The target was a 2,4'-dihydroxyacetophenone dioxygenase family protein from Nonomuraea.

Target sequence: MHSSAQEELYLTASKVPWVPQGDGIYFKPLRINRRAGSWINLLKVQRAGRVNRHRHLGPVEAYVLEGSWRYLERDWVAKAGDFVFEADNDIHTLEVVGDAEMITLFSIHGPFEYLDDRDNIIGTETADSKLDRYVRHCEQFGIELAPIIF

Starting minibinder sequence: MSRRARFKAVMRTIRRTLLALRRRGELGNLGYLGAFAFYALKKLFPSLTDEEVDDFIEEFFAYDSDDDEDFEDFLDDAYDRLARRDRRNR

The predicted pose of the binder on its target:
Amino acid sequence: MHSSAQEELYLTASKVPWVPQGDGIYFKPLRINRRAGSWINLLKVQRAGRVNRHRHLGPVEAYVLEGSWRYLERDWVAKAGDFVFEADNDIHTLEVVGDAEMITLFSIHGPFEYLDDRDNIIGTETADSKLDRYVRHCEQFGIELAPIIF
Amino acid sequence: MSRRARFKAVMRTIRRTLLALRRRGELGNLGYLGAFAFYALKKLFPSLTDEEVDDFIEEFFAYDSDDDEDFEDFLDDAYDRLARRDRRNR
Repeated sequence: MHSSAQEELYLTASKVPWVPQGDGIYFKPLRINRRAGSWINLLKVQRAGRVNRHRHLGPVEAYVLEGSWRYLERDWVAKAGDFVFEADNDIHTLEVVGDAEMITLFSIHGPFEYLDDRDNIIGTETADSKLDRYVRHCEQFGIELAPIIF
Repeated sequence: MSRRARFKAVMRTIRRTLLALRRRGELGNLGYLGAFAFYALKKLFPSLTDEEVDDFIEEFFAYDSDDDEDFEDFLDDAYDRLARRDRRNR
């Protein structure tokens, strides 16, 4: 039985775990849309943390819930209450600024690729890889699966 | 971790979620458990057809025993059947 008919979701975010992504980065998945290759998550990055240089193959929307961060490639700082939109194929490096961790809601429309300093692809994240990380985390810690595939 | 162990671990997680929803009377939204099962089965057994995966999911959700040892035996038998079919379909 495979359902693609889920048309709405009400979800209490505290029932979804923070899943480690590595390097002081955690995500809380709220929606995984496998068919579109898109996902929505909260992202938490530790104080003084960084999401290394990467390229998004599709657009990204973000709304900052806590803390502040910047892209090293841009001249603005995103802080709580700010909205950010990035078009497809944008390359950026996220850095937490200030004295606290950041939490931001991200809607991500397509894979992203970590890049070295010569723009070689050294890692990839997709809706499926995020789903795999979430499922593995839940099985490891005995956590109930939330209704996030739709 | 072996494919068998991973299969059993993820299916235990799905069953635990199912049983929790039953206890709370929240079975009206089980489509998402089917989606997780479908994802896990296609990942573990990539040569199974969608119908073969759906048929097993129906069997799994219909499994009606509260004996943990019987459930573990069911999972081992299920793994053997699915792995055999996956190999045959290649």

All structures and outcomes below are predictions from a structural model, plausible but never checked by measurement.

## Mutant 1: A35D

Ala35, in the binder's second helix, rested against the target's Ile149. With aspartate in its place, the mutant outperformed the starting design in silico and became the working design. Asp35 only grazed the target's His2, Ser3 and Ser4, while elsewhere the binder's Leu33 met target Leu145 and its Asp54 gained a hydrogen bond to target His2. A carboxylate may suit this polar N-terminal stretch better than a methyl group does.

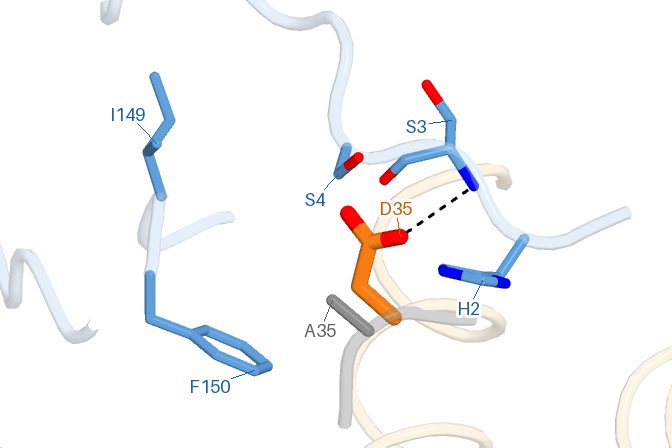
A35D near target His2, Ser3, Ser4 and Ile149, with the old side chain gray, the new one orange and target residues blue. These views use one predicted model apiece and draw its polar contacts as dashes; some don't hold up in repeat predictions, and the text doesn't count them.

## Mutant 2: F36Y and L41A

Both replacements lay in the second helix, where Phe36 sat against the target's Leu131, Tyr134, Val135 and Leu145, and Leu41 had no lasting target contact. The calculation favored the pair, and both were carried forward. Tyr36 kept all of those neighbors except Leu131 and added a hydrogen bond to the backbone of target Ala146. Ala41 stayed off the interface. A hydroxyl that anchors the ring without giving up its hydrophobic packing is a plausible explanation, although neither replacement was tested alone.

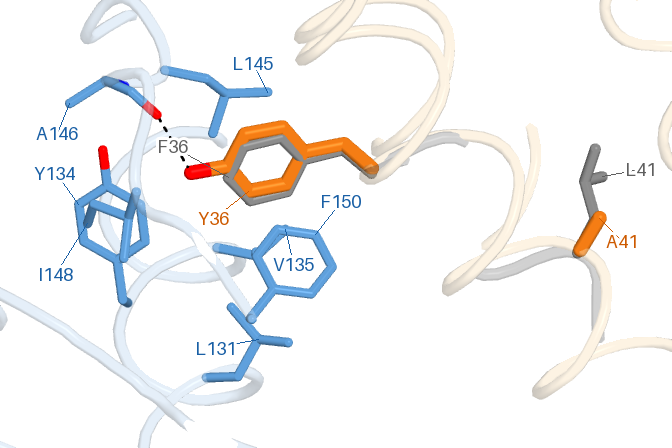
F36Y and L41A, shown with target Leu131, Tyr134, Val135, Leu145 and Ala146.

## Mutant 3: Y32F and F38I

Tyr32, also in the second helix, touched the target's Gln6, Leu145, Ala146 and Pro147 and hydrogen-bonded to the Leu145 backbone. Nearby, the binder's Phe38 lay against target His2. The double mutant was expected to be a weaker binder than the working design. Phe32 retained most of the packing but, lacking a hydroxyl, lost the hydrogen bond as well as the Gln6 contact, and Ile38 no longer held His2. Either loss could have been responsible.

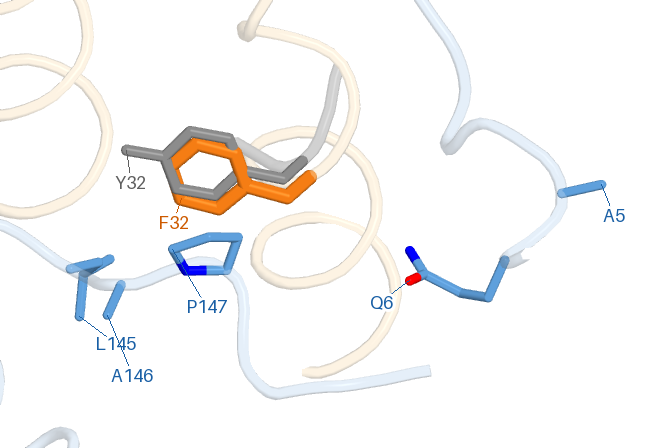
Y32F beside target Gln6, Leu145, Ala146 and Pro147.

## Mutant 4: K43I

Lys43, near the end of the binder's second helix, formed a salt bridge with the target's Asp132. The isoleucine mutant underperformed badly in silico. The binder adopted a different pose, with Ile43 against target Gly110. An uncharged side chain cannot pair with aspartate, so the lost bridge may have helped to set the binder's position.

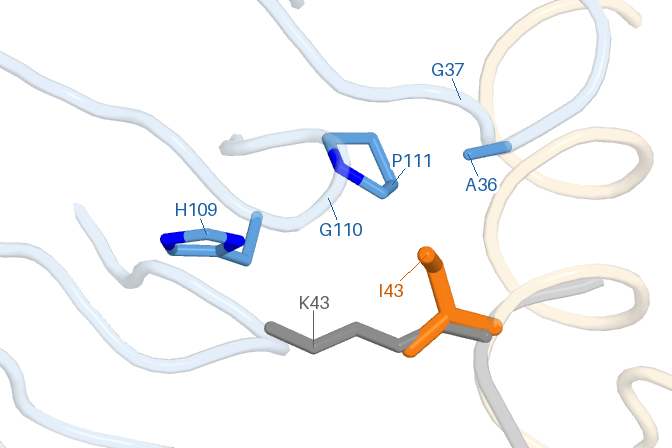
K43I near target His109, Gly110 and Pro111, with the earlier binder overlaid on the mutant's pose.

## Mutant 5: I57V

Ile57, in the binder's third helix, had no persistent contact with the target. Shortening it to valine gave what was expected to be a stronger binder, and this became the working design. Val57 also stayed clear of the target, and the binder's Tyr36 lost its contact with target Tyr134. The contacts did not explain the gain, which may have arisen within the binder itself.

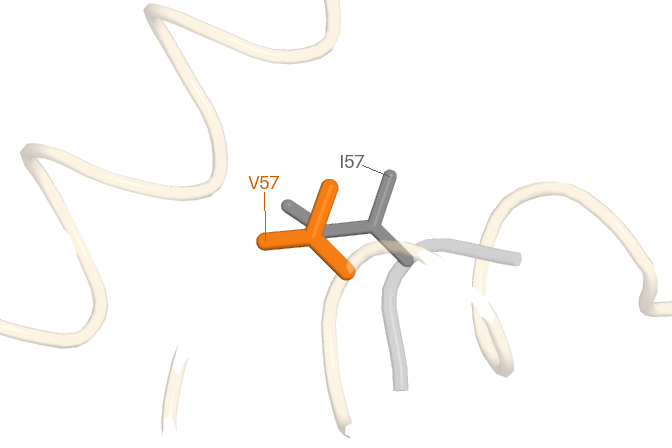
I57V, with no target residue close enough to be drawn.

## Mutant 6: R16W and A20D

In the binder's first helix, Arg16 brushed the target's Cys138 and Gly142, and Ala20 sat against target Glu144. This pair of replacements was strongly disfavored by the calculation. Trp16 spread over target Gly142, Ile143 and Glu144, but Asp20 put a negative charge next to that same glutamate. The binder's Asp35 also lost its packing against target Ser4 and a hydrogen bond to the target's Ala5 backbone. Charge repulsion was a likely contributor, though its effect could not be separated from that of the tryptophan.

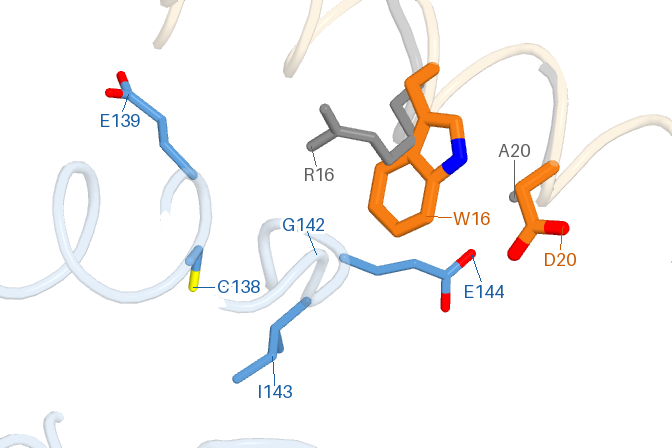
R16W and A20D alongside target Cys138, Gly142, Ile143 and Glu144.

## Mutant 7: R24Y

Arg24, further along the first helix, made a salt bridge with the target's Glu144, though it also lay near the like charge of target Lys15. With tyrosine there, the mutant was expected to be a much weaker binder. Tyr24 scarcely reached Glu144, the pose shifted, and the bridge from binder Lys43 to target Asp132 disappeared too. The attraction to Glu144 apparently mattered more than any repulsion from Lys15.

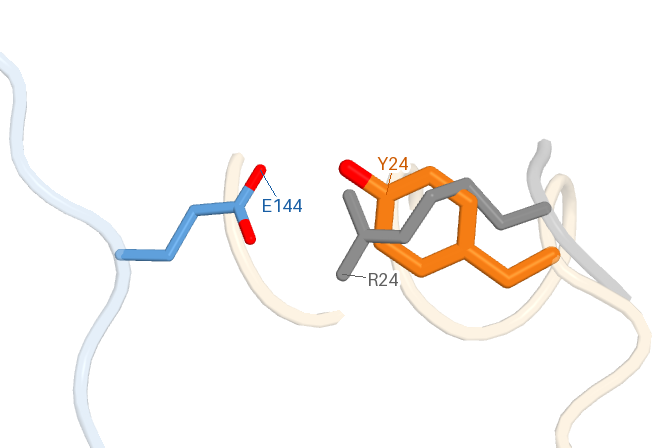
R24Y next to target Glu144.

## Mutant 8: Y32W and D35A

The binder's Tyr32 touched target Gln6, Ala146 and Pro147 and hydrogen-bonded to the target's Leu145 backbone. Its Asp35 by now packed against target Ser4, Ala5 and Ile149, with hydrogen bonds to Ser4 and the Ala5 backbone. In silico, the double mutant underperformed by a wide margin. Trp32 covered much the same surface without the hydrogen bond, and Ala35 kept only Ile149. Losing polar anchors at both positions probably hurt, but this mutant could not apportion the cost.

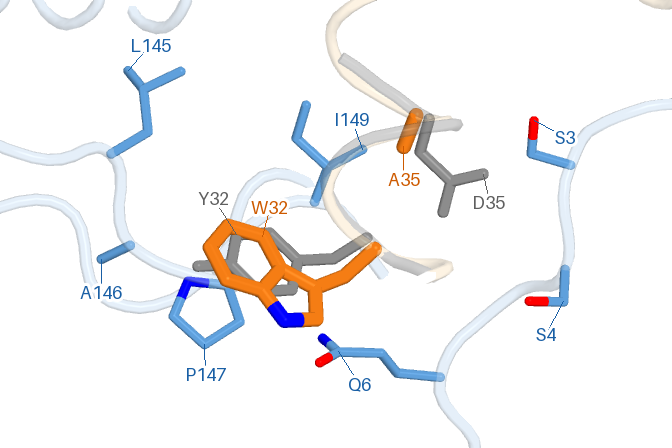
Y32W and D35A among target Ser4, Gln6, Leu145, Ala146, Pro147 and Ile149.

## Mutant 9: K43L

Leucine next replaced the binder's Lys43, the salt-bridge partner of target Asp132. The calculation strongly disfavored the mutant. Leu43 found no stable contact with the target. As with isoleucine, a hydrophobic side chain seemed to offer nothing in exchange for the charge pair.

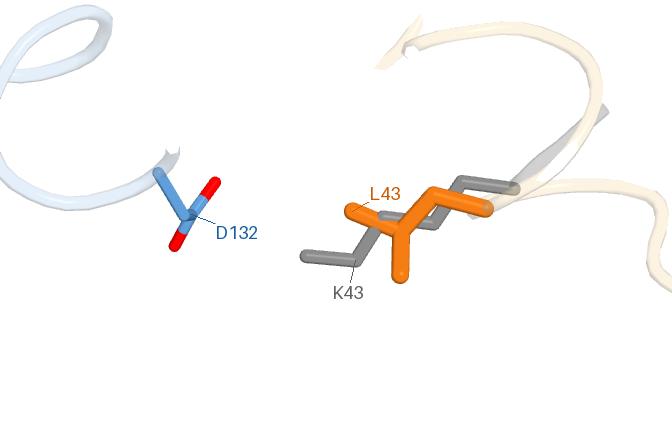
K43L near target Asp132.

## Mutant 10: Y39K

Tyr39, in the binder's second helix, lay against the target's Arg34, Asp128 and Leu131. The lysine mutant was expected to be a far weaker binder. The model could not place it on the target with confidence, so no new contacts could be assigned. A flexible, charged chain may be a poor substitute for a broad ring here, especially near the positive Arg34.

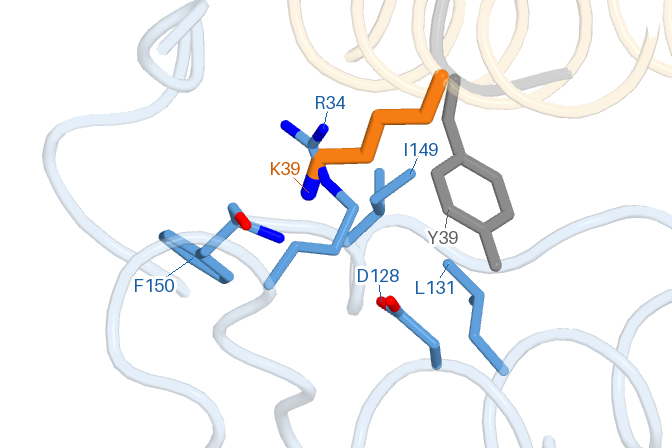
Y39K overlaid on the working design's pose, with target Arg34, Asp128 and Leu131.

## Mutant 11: Y39L

The same binder tyrosine, spanning target Arg34, Asp128 and Leu131, was then changed to leucine. This mutant underperformed in silico, though less severely than the lysine version. Leu39 kept Arg34 and picked up target Ile149, but lost Asp128 and Leu131. Hydrophobic character seemed to preserve part of the fit, while the full span probably required tyrosine's longer reach.

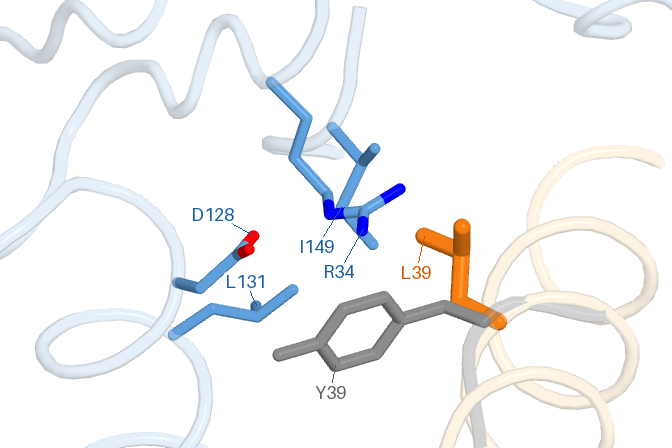
Y39L with target Arg34, Asp128, Leu131 and Ile149.

## Mutant 12: T13S

Thr13, in the binder's first helix, nestled against the target's Cys138, Glu139 and Leu145. Its replacement by serine was disfavored by the calculation. Ser13 touched only Glu139, and the binder's Asp35 lost its hydrogen bond to the target's Ala5 backbone. Serine keeps threonine's hydroxyl but lacks its methyl group, which had probably filled the space beside Cys138 and Leu145.

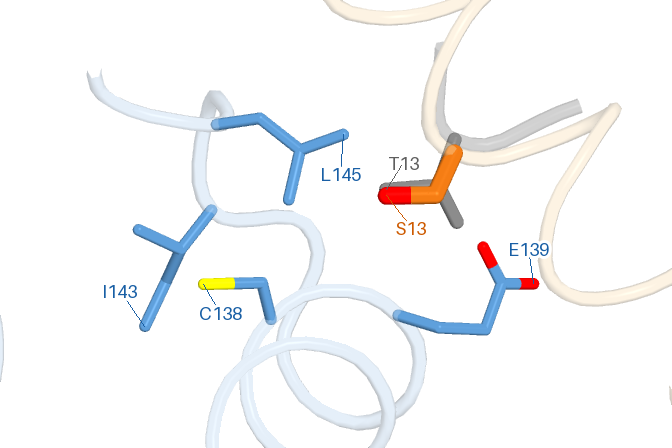
T13S beside target Cys138, Glu139 and Leu145.

## Mutant 13: K43P

Proline was substituted for the binder's Lys43, which paired with target Asp132. The result was expected to be a weaker binder. Pro43 made no lasting target contact, and the binder's Tyr39 traded target Leu131 for His2. The missing salt bridge was again the likely cause, but the contacts did not explain why proline cost less than isoleucine or leucine.

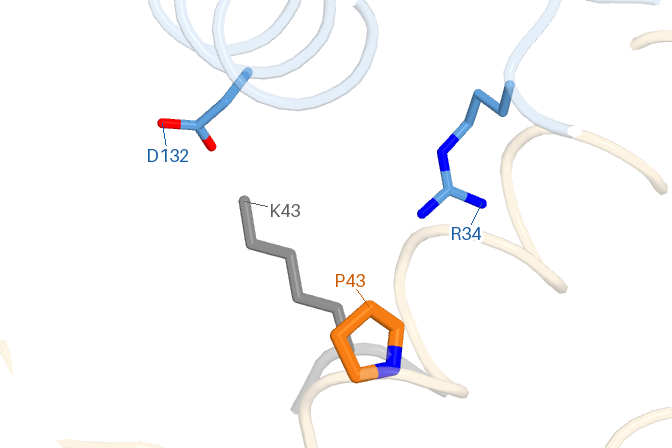
K43P near target Arg34 and Asp132.

## Mutant 14: D35E

The binder's Asp35 hydrogen-bonded to target Ser4 and the Ala5 backbone, and also touched target Ile149. With glutamate, the mutant underperformed the working design in silico. Glu35 retained only the Ile149 contact. Since the charge was unchanged, the extra methylene probably carried the carboxylate out of position for both hydrogen bonds.

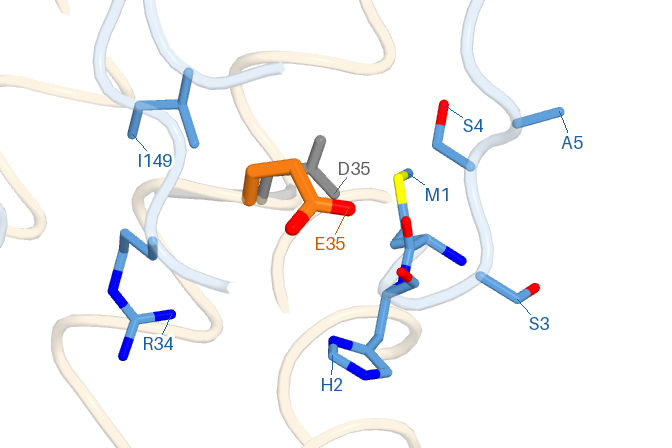
D35E with target Ser4, Ala5 and Ile149.

## Mutant 15: A20V

Ala20, in the binder's first helix, rested against the target's Glu144. The calculation disfavored valine in its place. Val20 still touched Glu144 and gained no new partner, while the binder's Tyr39 moved from target Leu131 to Ile149. The contacts gave no clear cause, though a branched side chain may crowd this spot, and valine suits a helix less well than alanine.

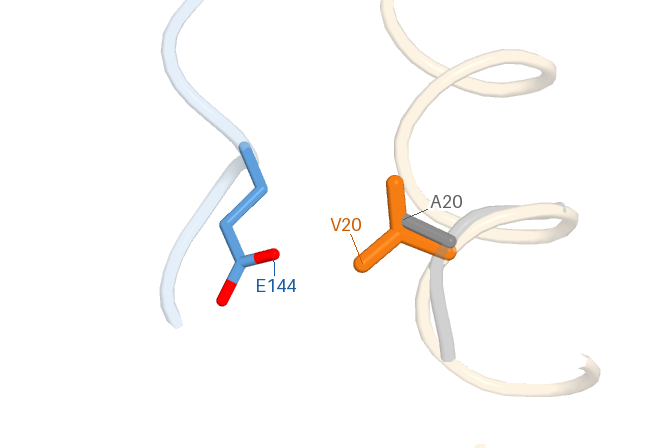
A20V next to target Glu144.

## Mutant 16: T13V and Y36M

The binder's Thr13 touched target Cys138, Glu139 and Leu145. Its Tyr36 packed against target Val135, Leu145 and Ile149 and hydrogen-bonded to the target's Ala146 backbone. Together, the replacements were expected to give a much weaker binder. Val13 kept all of threonine's neighbors, whereas Met36 lost Val135 and the hydrogen bond. The binder's Asp35 also lost its bond to target Ser4. These changes pointed toward position 36, but a cost from removing the Thr13 hydroxyl could not be excluded.

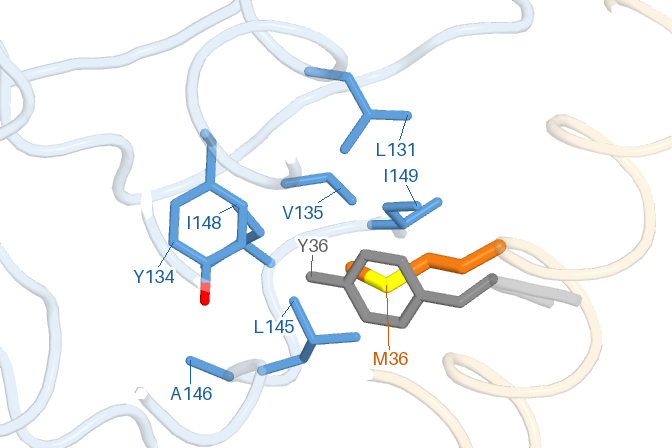
Y36M among target Val135, Leu145, Ala146 and Ile149.

## Mutant 17: D35A

The binder's Asp35, with its hydrogen bonds to target Ser4 and Ala5, was returned to alanine, this time alone. The mutant underperformed sharply in silico. Ala35 touched only target Ile149, and the binder's Tyr32 lost target Gln6, suggesting a looser hold on the target's N-terminus. This replacement could therefore have accounted for the large decline in mutant 8, leaving the effect of Y32W unresolved.

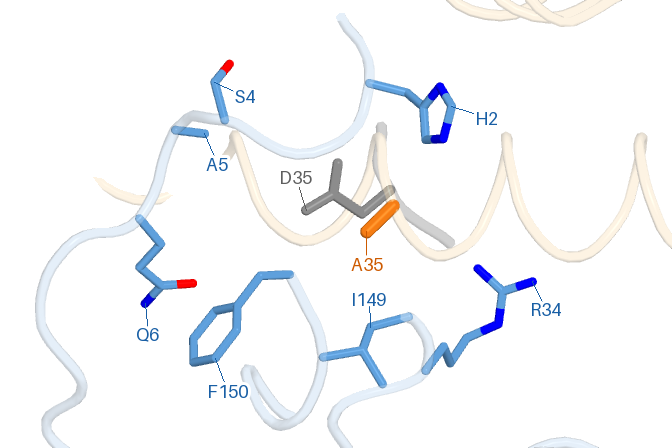
D35A with target Ser4, Ala5, Gln6 and Ile149.

## What the predictions favored

The best design was mutant 5, which carried A35D, F36Y, L41A and I57V. It far outperformed the starting design in silico, and its interface was modelled with confidence.

Final sequence: MSRRARFKAVMRTIRRTLLALRRRGELGNLGYLGDYAFYAAKKLFPSLTDEEVDDFVEEFFAYDSDDDEDFEDFLDDAYDRLARRDRRNR

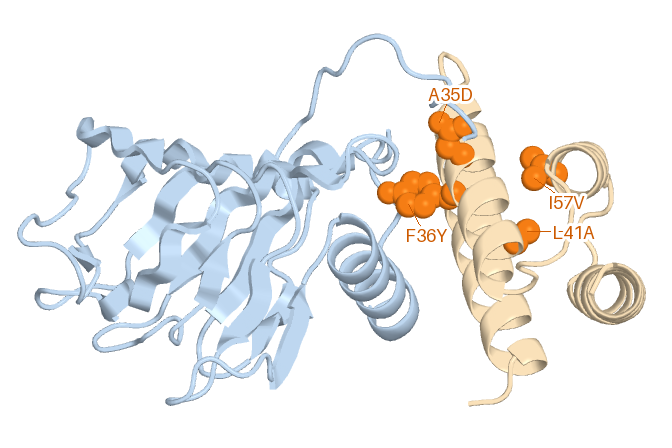
The final complex, with the target pale blue, the binder pale orange and the side chains that differ from the start as orange spheres.

The predictions favored a binder whose second helix presented tyrosines to the target's C-terminal region. Tyr32 and Tyr36 combined ring packing with hydrogen bonds to the backbone of target Leu145 and Ala146, and Tyr39 spanned target Arg34, Asp128 and Leu131. Binder position 35 called for aspartate, whose short polar side chain fitted target Ser4 and Ala5. Positive charges were preferred on either side of this core, with Arg24 facing target Glu144 and Lys43 facing target Asp132. In the first helix, threonine was favored over serine at position 13, and alanine over valine at position 20.

The calculation argued against removing either of those salt bridges, shortening or lengthening binder Asp35, and exchanging Tyr39 for leucine or lysine. Evidence against replacing binder Tyr32, Tyr36 or Phe38, or placing an acid beside target Glu144, came only from double mutants and was less certain. Overall, the predictions favored hydrophobic packing held in place by well-positioned hydrogen bonds and complementary charges.